# A nanobody against a DUF3572 protein, side chain by side chain

Our target is a DUF3572 family protein from Rhodobacterales: MQRSRQAINREAAEVIGIQALGWLATQDDILMAFLGATGASMDDLRRGATDHAFLASVLGFLGNDDDWIRAFCDEVGLPYEQPMLAMQMLAGPSMMHWT

Our starting nanobody, numbered sequentially rather than by an antibody scheme, is: EVQLLESGGGEVQPGGSLRLSCAASGIFLQFFMMSWYRQAPGKQREWVSTILHTGSTYYAESVKGRFTISRDNAKNTLYLQMSSLRAEDTAVYYCAAGVNFGPDRPFVDEKYYKYWGQGTLVTVKP

This is the structural model for those sequences.
Amino acid sequence: MQRSRQAINREAAEVIGIQALGWLATQDDILMAFLGATGASMDDLRRGATDHAFLASVLGFLGNDDDWIRAFCDEVGLPYEQPMLAMQMLAGPSMMHWT
Amino acid sequence: EVQLLESGGGEVQPGGSLRLSCAASGIFLQFFMMSWYRQAPGKQREWVSTILHTGSTYYAESVKGRFTISRDNAKNTLYLQMSSLRAEDTAVYYCAAGVNFGPDRPFVDEKYYKYWGQGTLVTVKP
């Protein structure tokens, strides 16, 4: 039984983010949509692998379409809820409000 | 369309050196777990070396100290520098790329690699 849906460890989230970026780069139509929506360049993709905020933006973009999430998860062998959990972890403490 | 294309194989004397290349298209190599595998005639394919997306490198015990895996992100190319070659290094060498990596997914397991090259033959002759 899952006791918490809000927790995924940082290392798992980083891996999922990198997997999503690598997968996105193989999907011509989705990639073009991402670049158009974000203004990112191909060079931004190359640099983004170490940027948690960028990885979170990739995961968030995929989350806009259930078919994209399903295709990604099916390819890498992930439960369908994992990309959104990873996005939340990669967005980091700066997204958390604790005051 | 993803393609991995190995080159650099050939015949070499024992103690010699070769550099294998794997040119990738359709993926950004730096986002993938990249490995070299090899298969000698009549044997199972075996893991040789891995470079992770982080840049961390790992080697099979049989090649440690003799082989160096590296990549060039600008050229989108994976390399295997082989030195001190021995007869038992004779094999077809394969480049492999995987998206299915993580803490619970051993990078030495072939099932985590989706994309494979055609292989390049390395022959170490007496």

Every structure and binding effect here comes from computation, and none has been measured.

## CDR1 and its CDR3 neighbors

We begin with two substitutions in the binder, Gln30 to Ser in CDR1 and Gly102 to Tyr in CDR3. The starting design has no reliable placement on the target, so neither original residue has contacts we can assign. This variant underperforms the start in silico. Its placement is also uncertain, leaving us without a structural explanation, and we keep the start.

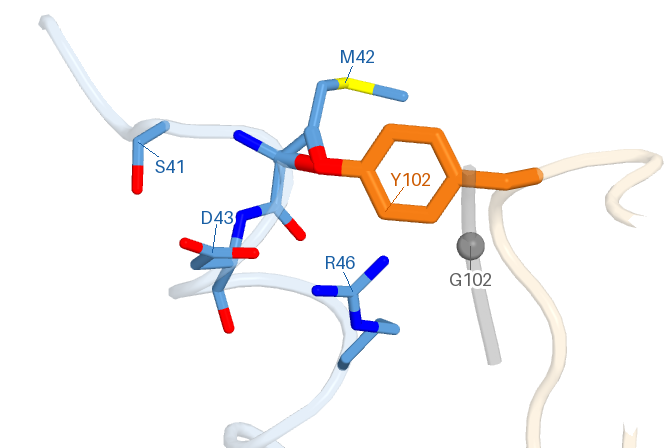
Gly102 to Tyr near target Ser41, Met42, Asp43 and Arg46, with the old binder laid onto the new pose, the old residue gray, the new one orange and the target blue. In every panel, a dashed line is a polar contact in that particular model; the description keeps to bonds found in a majority of the models.

From the same start, still with no contacts to go on, we take Gln30 to Tyr and Phe31 to Leu. Predicted affinity rises, and this becomes the best design so far.

Now we have a pose to read. Tyr30 hydrogen-bonds to the backbone of target Leu45, Arg46 and Gly48, and rests against Arg46 and Ala49. Leu31 meets target Ile18, Leu21 and Gly22, a nonpolar patch on a helix. Plausibly the tyrosine satisfies exposed backbone groups while the leucine fits the patch, but this pair cannot tell us how to divide the credit. We carry both forward.

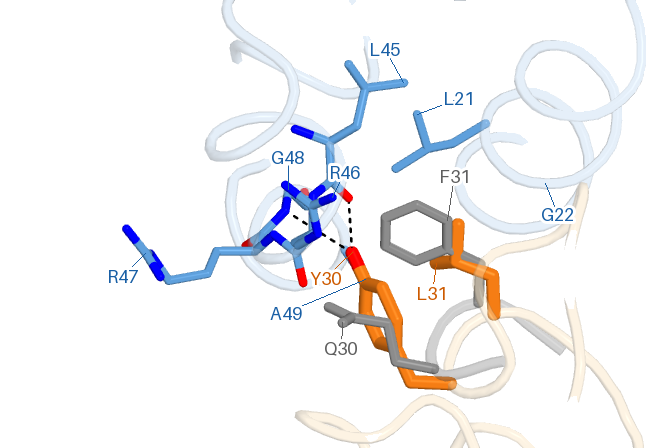
Gln30 to Tyr and Phe31 to Leu, with target Leu21, Gly22 and Leu45 through Ala49.

What about Leu31 to Pro, at the position touching target Ile18, Leu21 and Gly22? The predicted effect is strongly negative, and the pose becomes uncertain. Proline has less reach and restricts the backbone, so it may both uncover the patch and distort CDR1.

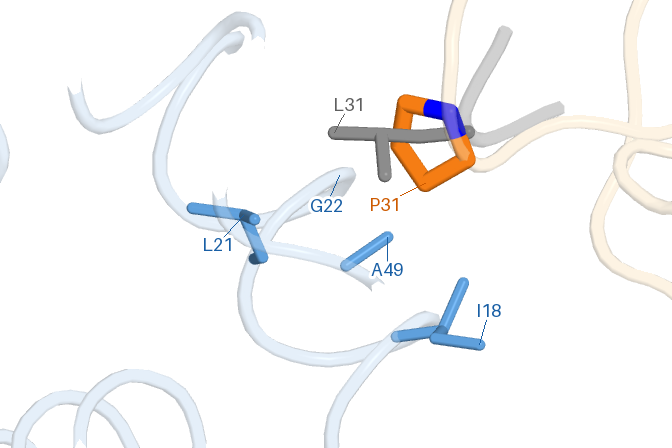
Leu31 to Pro, overlaid on the earlier pose beside target Ile18, Leu21 and Gly22.

Next we replace two aromatic rings, Phe32 to Gly and Phe101 to Arg. Phe32 covers target Gly22, while Phe101, in CDR3, lies against target Val15 and Gln19 and hydrogen-bonds to Gln19 through its backbone. The pair is computed to be highly unfavorable. No dependable pose remains, probably because nonpolar packing is lost, though either substitution could be responsible.

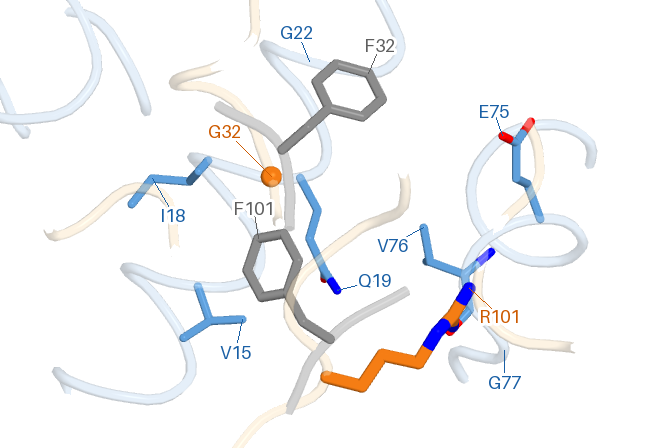
Phe32 to Gly and Phe101 to Arg on the earlier pose, with target Val15, Ile18, Gln19 and Gly22.

## Around target Glu75 and Ile18

Binder Lys114, in CDR3, leans on target Glu75 and forms a salt bridge with it. With Lys114 to Glu, predicted affinity falls sharply. The model can no longer place the binder with confidence. A natural reading is that an attractive pair of charges has become a repulsive one.

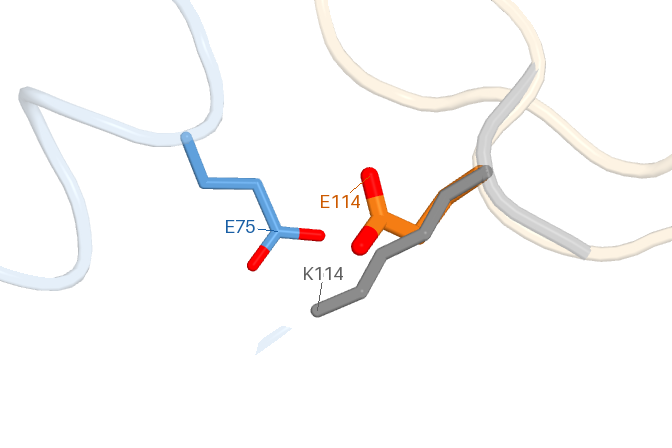
Lys114 to Glu, superimposed on the earlier pose next to target Glu75.

Lys114 to Leu offers that same target glutamate an uncharged, nonpolar neighbor. This is predicted to be strongly deleterious, again without a settled pose. Leucine brings no charge repulsion, so the two variants together suggest that the salt bridge itself matters.

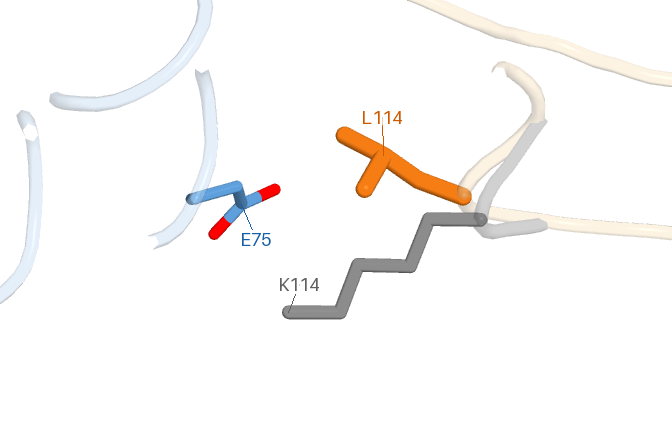
Lys114 to Leu, superimposed on the earlier pose next to target Glu75.

Now consider His53 to Phe together with Val108 to Thr. His53, in CDR2, contacts target Ile18, whereas Val108, in CDR3, has no consistent partner on the target. The variant underperforms by a wide margin in silico, and its placement is unresolved. Phenylalanine would seem a reasonable neighbor for isoleucine, so the contacts do not explain this, and we cannot single out either substitution.

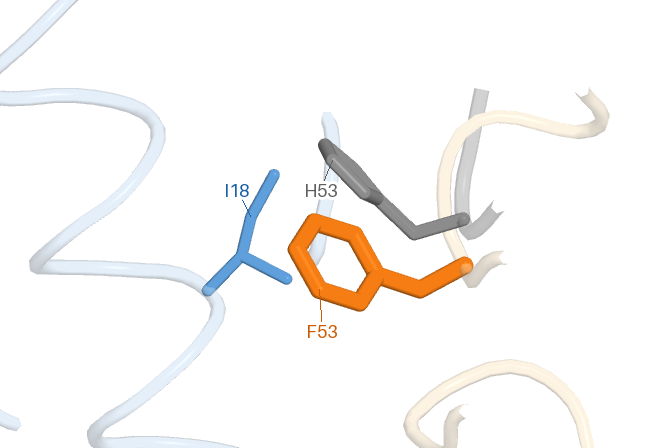
His53 to Phe beside target Ile18.

Binder Val99 sits against target Glu75 and Val76, with a backbone hydrogen bond to target Gln19. We change Val99 to Arg, and the computed result is very unfavorable, with no trustworthy pose. Despite the nearby glutamate, this spot may be too enclosed for a long side chain whose charge needs water or well-placed partners.

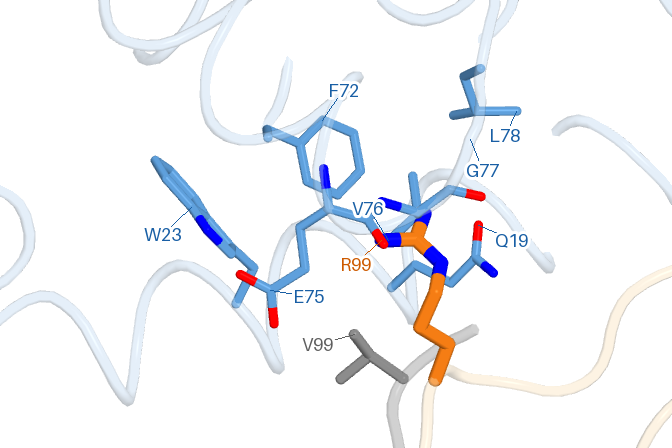
Val99 to Arg on the earlier pose, among target Gln19, Trp23, Phe72, Glu75 and Val76.

## The surface around target Leu45 and Arg46

Back in CDR1, we combine Tyr30 to Glu with Leu31 to Phe. The tyrosine bonds to the target backbone at Leu45, Arg46 and Gly48, and the leucine covers target Ile18, Leu21 and Gly22. The predicted effect is negative, and we lose the defined pose. Glutamate cannot donate a hydrogen bond as tyrosine does, and phenylalanine may fit the patch poorly, but the two effects are entangled here.

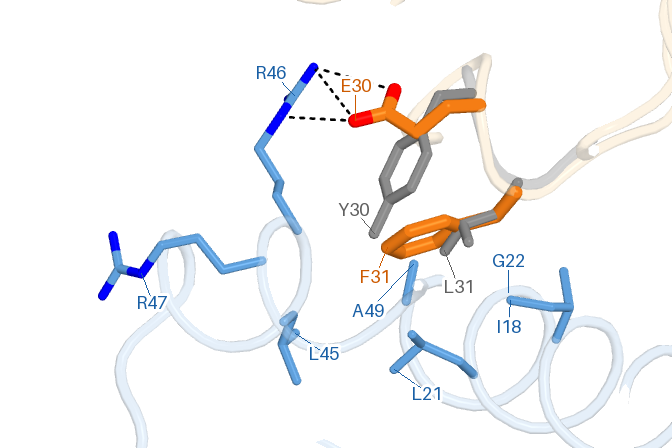
Tyr30 to Glu and Leu31 to Phe, with target Ile18, Leu21, Gly22, Leu45, Arg46 and Ala49.

Phe28 to Tyr adds a hydroxyl to a CDR1 ring nestled among target Ala25, Met42, Leu45 and Arg46. Predicted affinity falls steeply. We have no reliable new contacts to inspect, but this largely nonpolar site may offer the hydroxyl neither room nor a partner.

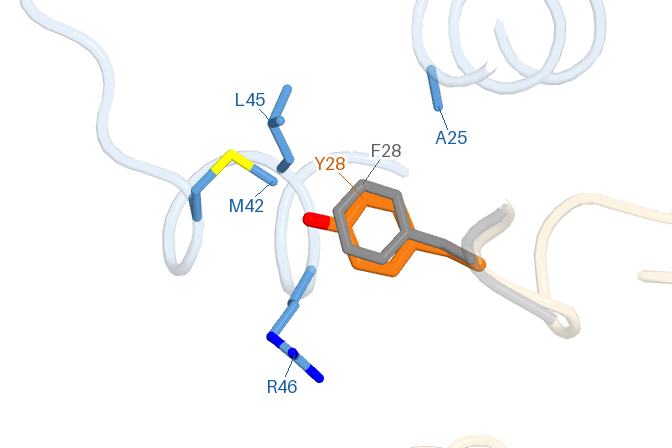
Phe28 to Tyr among target Ala25, Met42, Leu45 and Arg46.

## The helix end at target Val76

In CDR3, Asn100 touches target Val76, at the end of a helix. Asn100 to Leu makes the side chain nonpolar at about the same size. The substitution is predicted to be highly deleterious, and the binder's position becomes unclear. Perhaps this site calls for a polar group, even with a valine beside it.

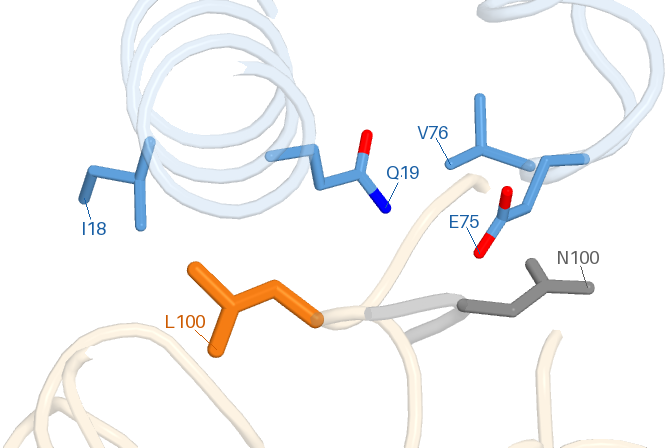
Asn100 to Leu, overlaid on the earlier pose with target Ile18, Gln19, Glu75 and Val76.

Asn100 to Arg puts a longer, charged side chain at the same contact with target Val76. In silico, this variant greatly outperforms the best design so far and takes its place.

Arg100 keeps the Val76 contact and adds hydrogen bonds to the backbone of target Asp74 and Glu75, while binder Val99 loses touch with Val76. The C-terminal end of a helix exposes carbonyl oxygens, and this one is also acidic, so a positive hydrogen-bond donor probably suits it. We continue with Tyr30, Leu31 and Arg100.

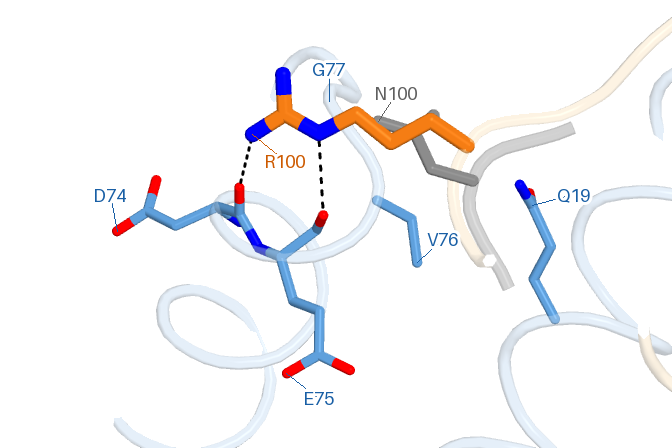
Asn100 to Arg, with target Gln19 and Asp74 through Gly77.

## Along the target helix from Val15 to Ala25

We return to the binder ring lying against target Ala25, Met42, Leu45 and Arg46, this time with Phe28 to Glu. The predicted effect is large and negative. The pose shifts, and Glu28 touches only Arg46, with which it forms a salt bridge. Notice that an appealing new interaction can accompany an overall loss: the charge pair apparently cannot repay the missing nonpolar packing.

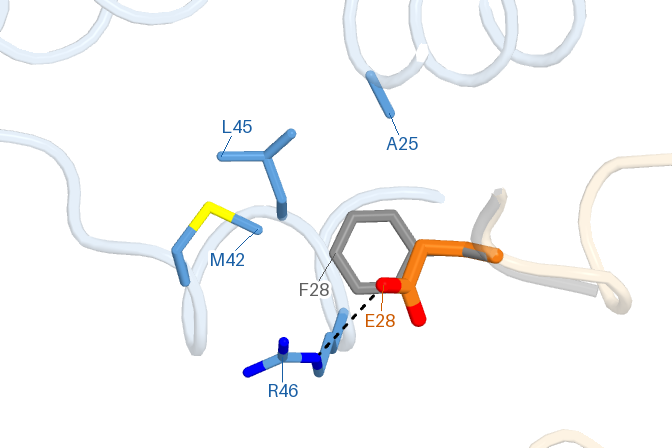
Phe28 to Glu, with target Ala25, Met42, Leu45 and Arg46.

Here is Leu31 to Phe on its own, restoring the starting residue opposite target Ile18, Leu21 and Gly22. It is computed to be strongly unfavorable, and no clear pose emerges. This variant isolates position 31, so we can say that leucine matters in the current design, probably because a broad, rigid ring fits the patch less well. The separate contribution of Tyr30 remains unknown.

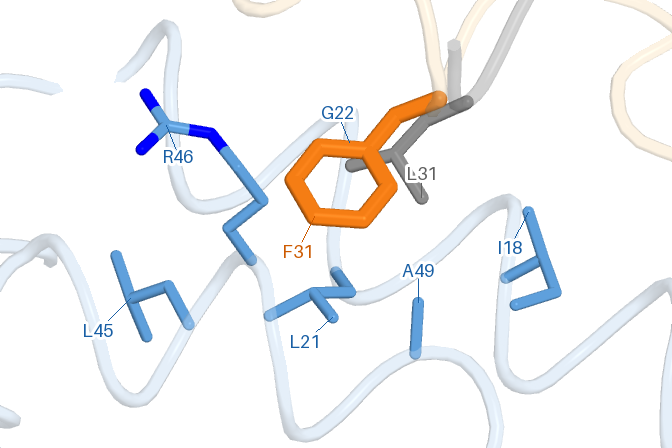
Leu31 to Phe, with target Ile18, Leu21, Gly22, Leu45 and Ala49.

Phe101 to Leu exchanges an aromatic side chain for an aliphatic one where the binder meets target Val15 and Gln19. The variant underperforms heavily in silico and cannot be placed reliably. Leucine could in principle keep the backbone hydrogen bond to Gln19, so the ring's size and flat face are the likelier loss.

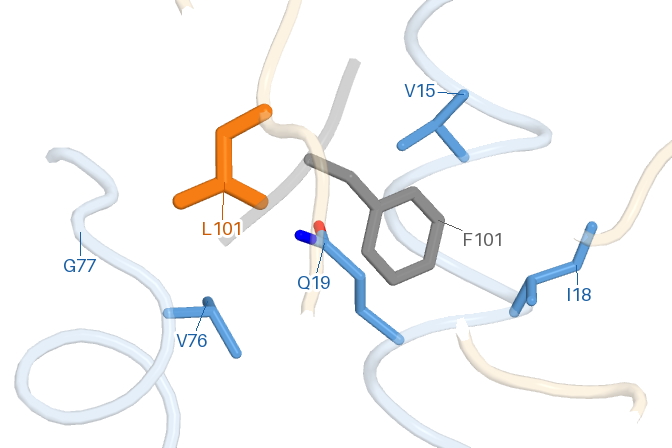
Phe101 to Leu on the earlier pose, near target Val15, Ile18, Gln19 and Val76.

At that same contact with target Val15 and Gln19, we pair Phe101 to Arg with Gly102 to Ala. The glycine only grazes Val15. Predicted affinity falls a long way, and the pose is undetermined. Losing the ring could be enough, given the leucine result, although alanine might also restrict a turn that glycine allows.

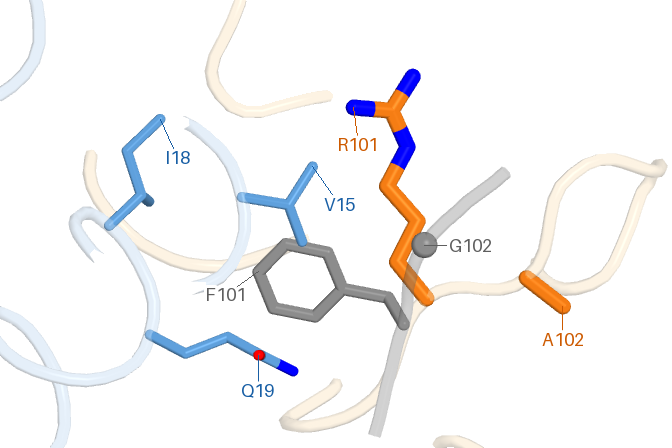
Phe101 to Arg and Gly102 to Ala, beside target Val15, Ile18 and Gln19.

Val99 to Leu adds one carbon to a binder residue that now touches target Glu75 and bonds through its backbone to target Gln19. This is predicted to be strongly beneficial, and Leu99 joins the best design so far.

The backbone bond stays, while the side chain trades Glu75 for target Gly22 and Trp23. Leucine's extra reach probably fills nonpolar space that valine leaves open, without the charge that arginine brings. The neighbors adjust too. Binder Arg105 gains contact with target Gly77, and Arg100 settles against target Glu75 while giving up its hydrogen bonds to the Asp74 and Glu75 backbone. Those particular bonds therefore seem dispensable.

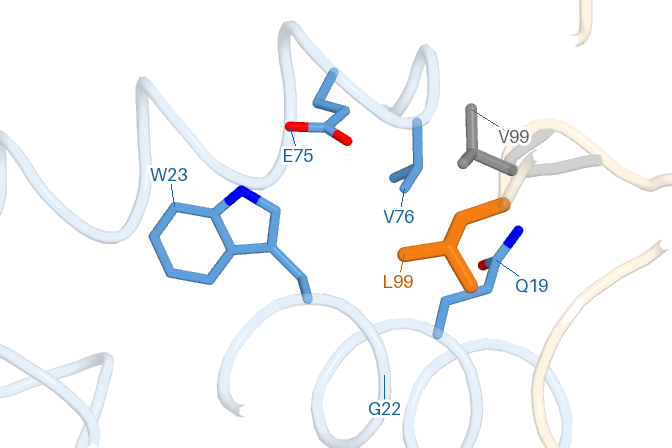
Val99 to Leu among target Gln19, Gly22, Trp23, Glu75 and Val76.

Binder Phe32 also lies over target Gly22, and we now take Phe32 to Lys. The predicted effect is severely negative, leaving no convincing pose. Glycine exposes a flat stretch of helix, which a ring probably covers better than a flexible, charged chain does.

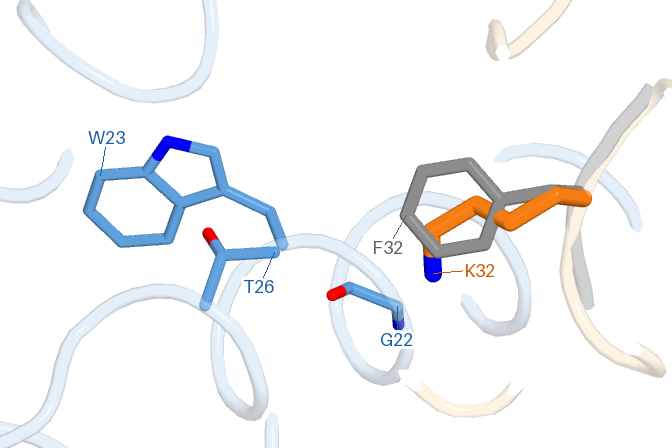
Phe32 to Lys, overlaid on the earlier pose with target Gly22, Trp23 and Thr26.

Phe28 to Ser places a small polar residue where the ring contacts target Ala25, Met42, Leu45 and Arg46. This variant is computed to be very unfavorable. Ser28 merely brushes Ala25, apparently too short to fill the site. Taken with tyrosine and glutamate, it suggests that this position needs both bulk and a nonpolar tip.

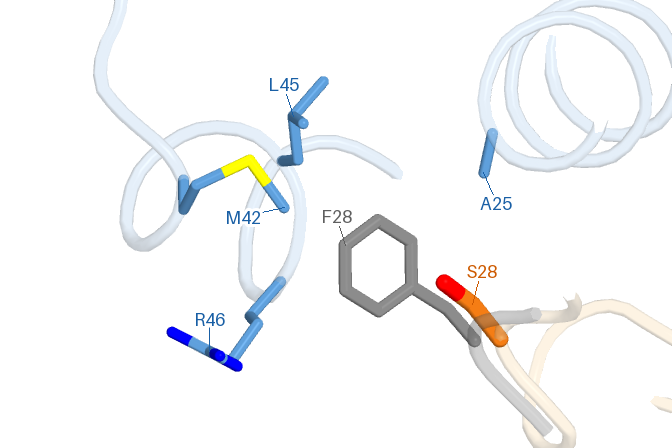
Phe28 to Ser, with target Ala25, Met42, Leu45 and Arg46.

## The whole interface

The best design overall carries Gln30 to Tyr, Phe31 to Leu, Val99 to Leu and Asn100 to Arg, and it far outperforms the start in silico.

Its sequence is: EVQLLESGGGEVQPGGSLRLSCAASGIFLYLFMMSWYRQAPGKQREWVSTILHTGSTYYAESVKGRFTISRDNAKNTLYLQMSSLRAEDTAVYYCAAGLRFGPDRPFVDEKYYKYWGQGTLVTVKP

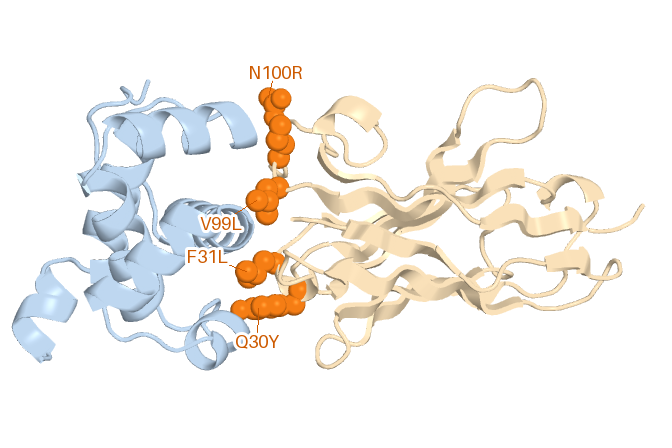
The final complex, with the target pale blue, the binder pale orange and the side chains that differ from the start as orange spheres.

So what does this target want from a binder? In the confidently modelled final interface, CDR1 and CDR3 do most of the work, covering the target helix from Val15 to Ala25. There the predictions favor nonpolar side chains of particular shapes: phenylalanine at binder positions 28, 32 and 101, and leucine at 31 and 99. Binder His53 and framework Val2 add contacts with target Ile18 and Thr26, respectively, though neither is tested alone.

Around that core, the predictions favor hydrogen-bond donors and positive charge. Binder Tyr30, which arrives together with Leu31, bonds to the backbone of target Leu45 and Arg46. On the other side, binder Arg100 rests on target Glu75 and Val76, Arg105 bonds to the backbone of target Val76 and Gly77, and Lys114 pairs with Glu75.

The predictions argue against putting charge into the core, making position 28 polar, placing proline at 31, using leucine at 100, or removing the positive charge at 114. They also warn against treating nonpolar residues as interchangeable, since they favor leucine over phenylalanine at position 31 and the reverse at 101.